# Designing a minibinder for a WXG100 protein

The target is a WXG100 family type VII secretion target from Pseudonocardia, possibly one domain of the full protein.

Target sequence: MPELQPSTLRVDPDKIRSMISTYENAANRVYSILTDLNRRGRIEVPWAADRVSVEMTSHYNAQVFDGEYSTYAAIKKYESELRAVTRTLRDILAGYERTEAEAEAAVLAAGRPGGGS

Starting binder, 68 residues: MPEIDEEFEELLRELEELSEEVDEAVEEALSEAEEEEGDEAEDPAARSLKRLAAALEEVREFLRQFEA

Co-folded model of the target and the binder:
Amino acid sequence: MPELQPSTLRVDPDKIRSMISTYENAANRVYSILTDLNRRGRIEVPWAADRVSVEMTSHYNAQVFDGEYSTYAAIKKYESELRAVTRTLRDILAGYERTEAEAEAAVLAAGRPGGGS
Amino acid sequence: MPEIDEEFEELLRELEELSEEVDEAVEEALSEAEEEEGDEAEDPAARSLKRLAAALEEVREFLRQFEA
Repeated sequence: MPELQPSTLRVDPDKIRSMISTYENAANRVYSILTDLNRRGRIEVPWAADRVSVEMTSHYNAQVFDGEYSTYAAIKKYESELRAVTRTLRDILAGYERTEAEAEAAVLAAGRPGGGS
Repeated sequence: MPEIDEEFEELLRELEELSEEVDEAVEEALSEAEEEEGDEAEDPAARSLKRLAAALEEVREFLRQFEA
């Protein structure tokens, strides 16, 4: 029963639900952007019709999409962290709701009508 | 080359706008958490938001490379 668990965002469950919606919507938007980047951001037609432009296009696609330091990889990690935030907030919300349920049960148990009243 | 740059830039601009919205939401949430208490060693929400902010900053750094 540590009263000094301050600075948590779980004090207001409606606020936590709003935050979950915000970050989940953001994650879904990032996912859509990633899908668009993967389908449209690859340059299938070189910038110019010569061999140098074709080779530079191939290097560009690899740098943007396929490397572990690629732009795509960074954005994918961003989506992952957005979804991680939503999971953390959902865990906090579930804990809050369970604590409220336990408090209600304790009150009901303390105020029990005695069964044989 | 302009056609390819424009489509790529549009997608990155959409991502930048979204990232600014998320950055503002993260900063607001972290500011509210810090106002309640200065000692936050084990706040899982704040830790997760800080990890998101770091990932977001990495994305924004990549985006800056494509701005003229």

The site is mostly helical. Hydrophobic target residues such as Ile33, Leu37, Ile75, Leu82 and Val85 lie alongside Tyr23 and Tyr78 and the charged Lys15, Arg29, Arg40 and Glu81. The binder covers them with two helices.

All structures and outcomes here are a model's predictions, unverified by experiment. Each mutant is compared with the parent sequence, the best design so far, and every change is in the binder.

## Ile4→Val + Leu49→His + Arg51→Asn + Leu52→Tyr

Consider this mutant, which is predicted to bind far worse. In the parent's second helix, Leu49 and Leu52 both rest on target Tyr23 and Val85, and Arg51 forms a salt bridge with target Glu81. No reliable pose emerges. Polar rings may suit this hydrophobic patch poorly, but the changes cannot be separated.

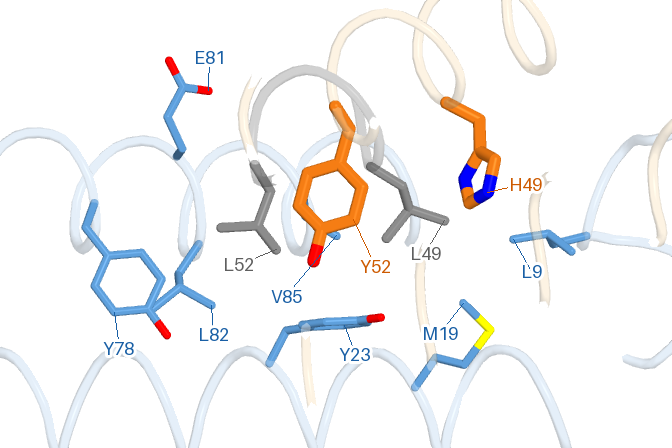
Leu52→Tyr and Leu49→His, overlaid on the parent's pose near target Tyr23, Tyr78 and Val85, with old side chains gray, new ones orange and target residues blue. Only one of the repeated predictions is pictured each time, with dashes for its possible hydrogen bonds; the description keeps to bonds found in a majority of the models.

## Ile4→Leu

All told, this variant is expected to bind about as well as its parent. The loop residue moves from target Ile43 to Tyr60, while binder Met1 and Phe8 lose touch with target Trp47 and Val64, respectively. These contacts appear negotiable.

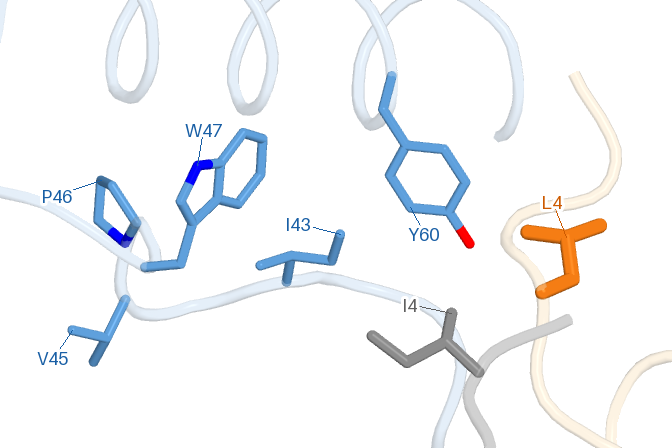
Ile4→Leu near target Ile43 and Tyr60.

## Leu49→Tyr

The modelled complex is much less tight than the parent's, and its pose is uncertain. This single change probably overfills the space leucine occupies against target Tyr23 and Val85, or buries a hydroxyl without a partner.

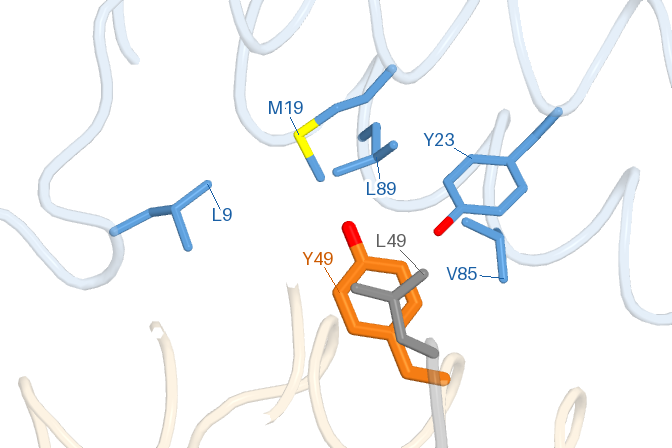
Leu49→Tyr near target Met19, Tyr23 and Val85.

## Met1→Lys

Predicted binding is on par with the parent's. Methionine lies against target Trp47, whereas lysine finds no stable partner, so that terminal contact seems to contribute little.

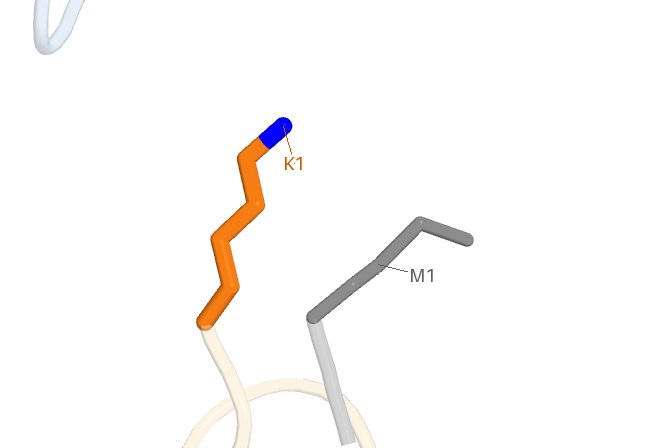
Met1→Lys, with the old binder overlaid on the new pose and no target residue close enough to draw.

## Phe8→Trp + Glu14→Ile + Val26→Tyr + Glu37→Tyr

Consider these changes, which greatly weaken predicted binding. In the parent's first helix, Phe8 nestles among target Leu37, Tyr60 and Val64, Glu14 meets target Ile33, and Val26 meets target Tyr23. The mutant cannot be placed confidently, perhaps because larger rings crowd occupied sites.

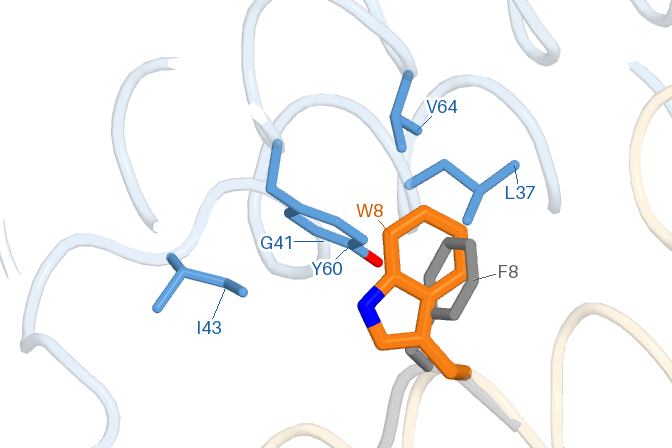
Phe8→Trp, overlaid on the parent's pose near target Leu37, Tyr60 and Val64.

## Ser19→Thr + Val22→Leu + Leu49→Trp + Leu52→Tyr

All told, this variant is computed to bind far more weakly. Binder Val22 normally contacts target Leu82, and binder Leu52 sits among target Tyr23, Tyr78, Glu81, Leu82 and Val85. Every change adds bulk, so overpacking could explain why no dependable pose remains.

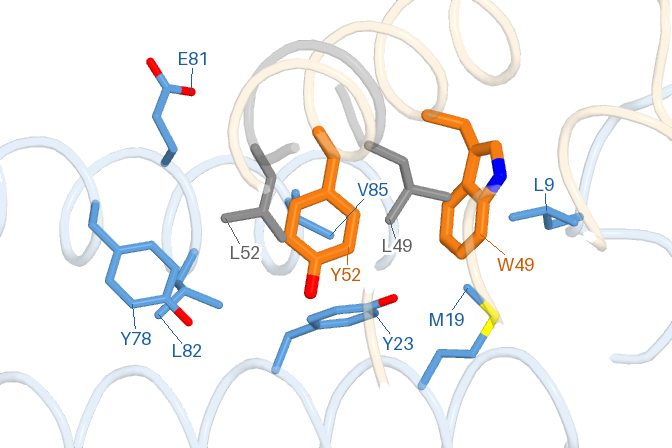
Leu52→Tyr and Leu49→Trp, overlaid on the parent's pose near target Tyr23, Leu82 and Val85.

## Phe8→Trp + Leu18→Gly + Ala25→Leu + Glu28→Pro

The predicted complex is much looser than the parent's, with no convincing pose. Glycine removes the side chain that covers target Ala26, Arg29 and Val30. Glycine and proline also tend to destabilize helices, so the binder's own fold may suffer.

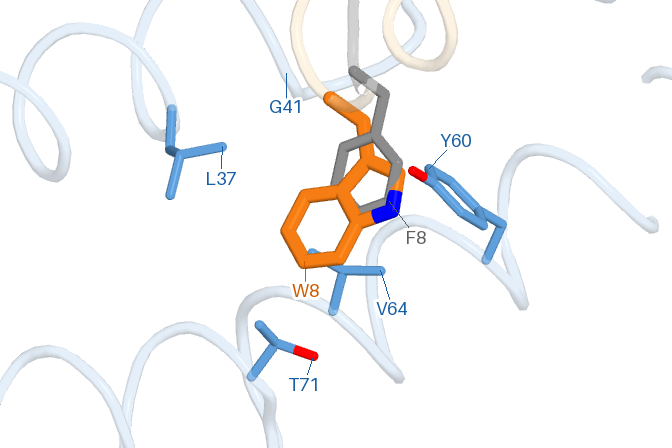
Phe8→Trp, overlaid on the parent's pose near target Leu37, Tyr60 and Val64.

## Ile4→Leu + Ala45→Lys + Arg51→Gln + Phe62→Trp

Predicted binding is far weaker than the parent's, and the pose is unresolved. Ile4→Leu is tolerated alone, which points toward the others. Lysine replaces an alanine that grazes target Thr88, Leu89 and Ile92, glutamine removes the charge facing target Glu81, and tryptophan enlarges the ring beside target Tyr69 and Ala74.

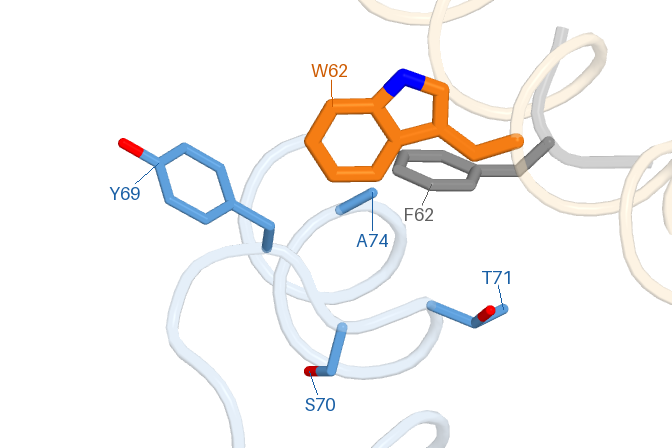
Phe62→Trp, overlaid on the parent's pose near target Tyr69 and Ala74.

## Ile4→Leu + Ala25→Trp + Ala29→Val + Glu37→Leu

Consider this combination, which is expected to worsen binding sharply. Both first-helix alanines brush target Tyr23 in the parent. The mutant has no trustworthy pose, possibly because tryptophan and branched valine need more room than this face allows.

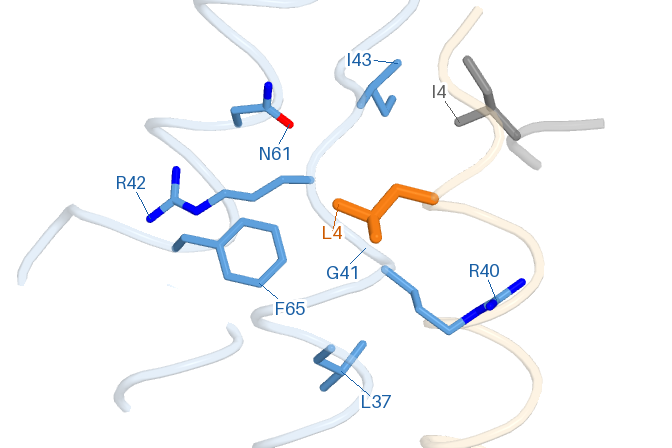
Ile4→Leu, overlaid on the parent's pose near target Arg40, Gly41 and Ile43.

## Phe62→His

All told, this variant is predicted to bind more strongly. Phenylalanine leans on target Tyr69 and Ala74. Histidine keeps Ala74, reaches target Ser70 and Thr71, and hydrogen-bonds to Thr71. A smaller, polar ring plausibly suits these hydroxyl-bearing neighbors. Binder Ser19 also gains a hydrogen bond to target Tyr78. This mutant becomes the parent sequence.

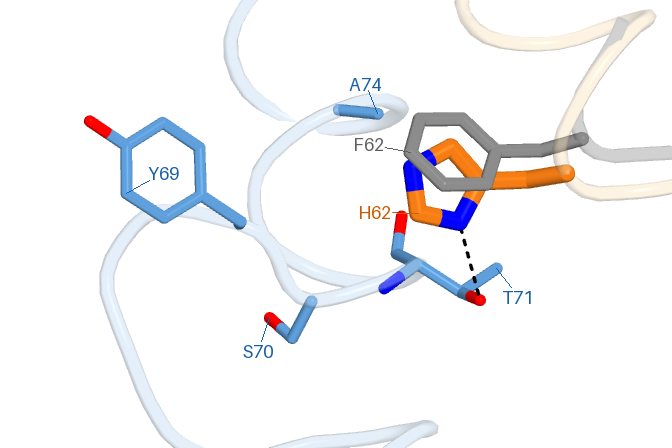
Phe62→His near target Ser70, Thr71 and Ala74.

## Ala41→Asp

The modelled complex is about as tight as the new parent's. Neither loop residue holds a lasting target contact. A salt bridge appears between binder Glu58 and target Lys77 without evident benefit, and the parent stays.

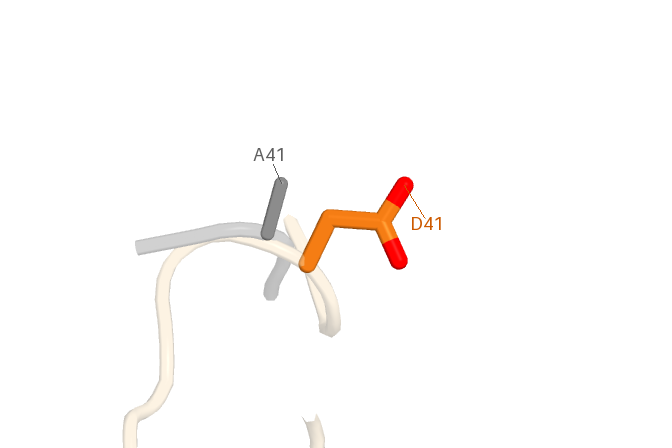
Ala41→Asp, with no target residue close enough to draw.

## Ala25→Ser

Predicted binding is essentially unchanged. Serine keeps alanine's contact with target Tyr23 and adds a hydrogen bond to it. Meanwhile, target Arg29 switches its salt bridge from binder Glu21 to Glu14, and binder Leu49 loses target Val85. Gains and losses may cancel.

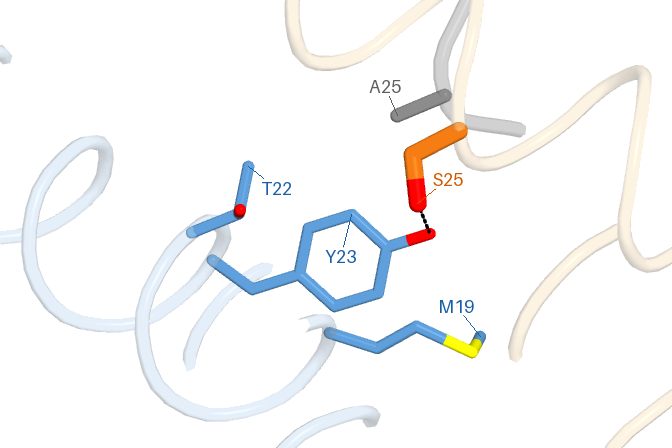
Ala25→Ser near target Thr22 and Tyr23.

## Met1→Phe + Glu3→Asp + Asp43→Glu + Leu49→Phe

Consider this set, which lowers predicted affinity. Phenylalanine at binder position 49 retains target Tyr23 and Val85 and adds Met19. However, the binder's N-terminus leaves target Trp47, and binder Ser19 loses its bond to target Tyr78. The ring may be shifting the helices, though no change is isolated.

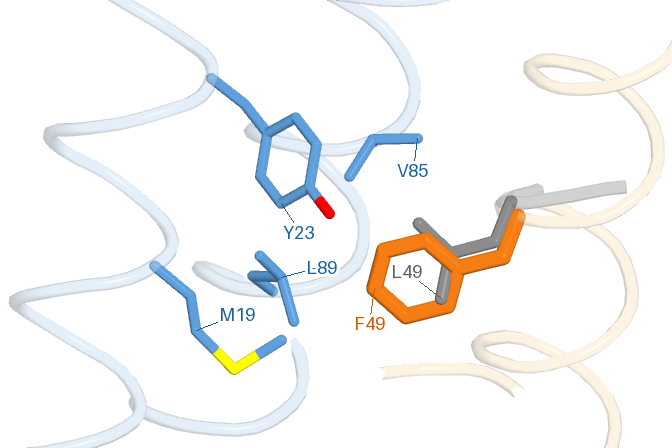
Leu49→Phe near target Met19, Tyr23 and Val85.

## Glu21→Leu

All told, this variant is expected to bind no differently. The salt bridge to target Arg29 disappears, and leucine makes no steady contact in its place. Exposed charge pairs often add little, because water competes for both partners.

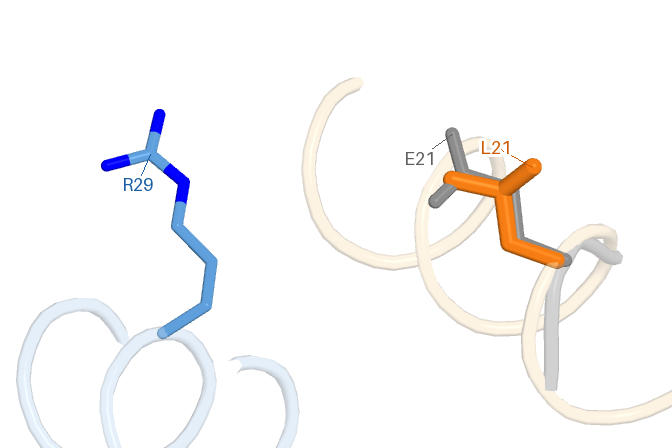
Glu21→Leu near target Arg29.

## Glu3→Arg + Glu32→Pro + Ala33→Gln + Glu58→Gln

The computed complex is less tight than the parent's. Binder Glu32 gives up its salt bridge with target Lys15, and binder position 58 leaves target Ala74. None of the new residues engages the target, and proline may also distort the first helix.

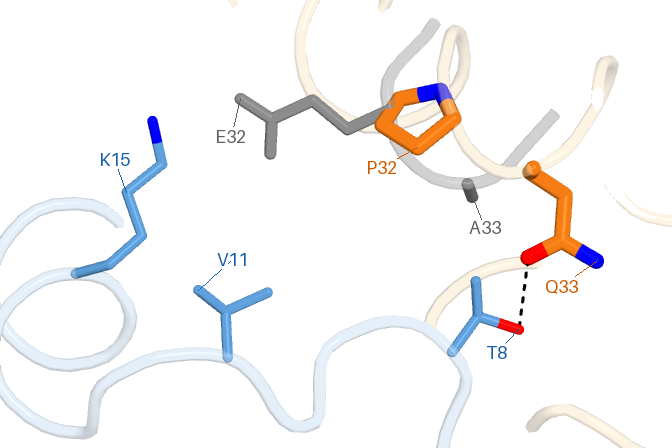
Glu32→Pro and Ala33→Gln near target Val11 and Lys15.

## Glu14→Asp + Glu21→Ala + Glu36→Lys + Ser48→Gln

The prediction is for much looser binding. Binder Ser48 hydrogen-bonds to the backbone of target Val85. Glutamine loses that bond, although it touches target Ala84, Val85 and Thr88. The shorter aspartate hardly reaches target Ile33, and lysine lands beside the like-charged target Arg10. Binder Ser19's bond to target Tyr78 also goes. These costs may accumulate.

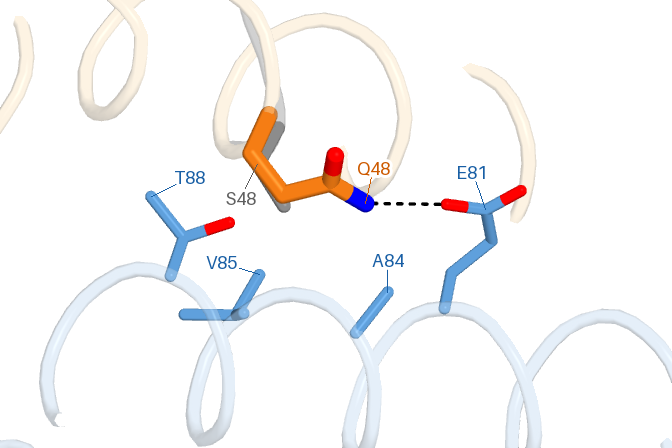
Ser48→Gln near target Ala84, Val85 and Thr88.

## Met1→Asn + Ala29→Asp + Ala41→Asp + Glu58→Val

Consider these changes, which improve predicted binding. Where binder Ala29 only skims target Met19 and Tyr23, aspartate rests on Met19, hydrogen-bonds to Tyr23 and forms a salt bridge with target Lys15. Binder Asn1 and Val58 make only faint contacts, and Asp41 makes no steady one. Asp29 is thus a plausible contributor, but it is never tested alone. All four changes are kept.

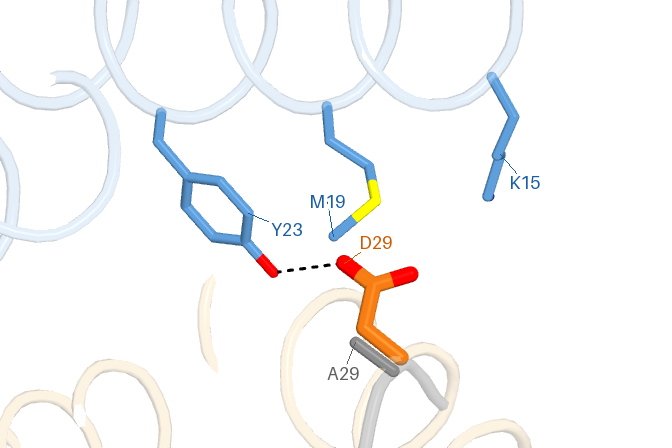
Ala29→Asp near target Lys15, Met19 and Tyr23.

## The resulting design

The best design combines Met1→Asn + Ala29→Asp + Ala41→Asp + Glu58→Val + Phe62→His. It is predicted to bind far better than the start, with a confidently modelled interface.

Final sequence: NPEIDEEFEELLRELEELSEEVDEAVEEDLSEAEEEEGDEDEDPAARSLKRLAAALEVVREHLRQFEA

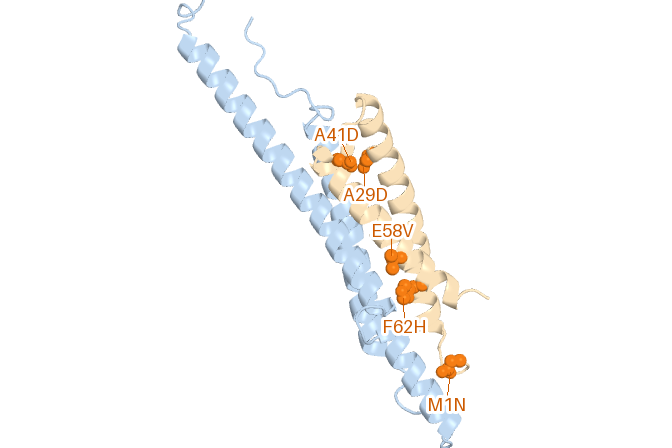
The whole final complex, with the target pale blue, the binder pale orange and changed side chains as orange spheres.

## What this target wants

The predictions favor a largely aliphatic core. Binder Leu11, Leu15 and Leu18, with Phe8, cover the target helix from Ala26 to Leu37. Binder Val22, Val26, Leu49, Leu52, Leu56 and Val59 surround target Tyr23, Tyr78, Leu82 and Val85.

Around that core, they favor compact polar side chains with nearby partners: binder His62 for target Thr71 and, less certainly, binder Asp29 for target Lys15 and Tyr23 and binder Ser48 for the target's Val85 backbone. Binder positions 1, 4, 21 and 41 tolerate the single changes tried, and position 25 accepts serine.

The clearest thing to avoid is tyrosine at binder position 49. Combined changes also argue against other rings at 49, bulkier residues at 8, 25 and 52, and glycine or proline within the first helix.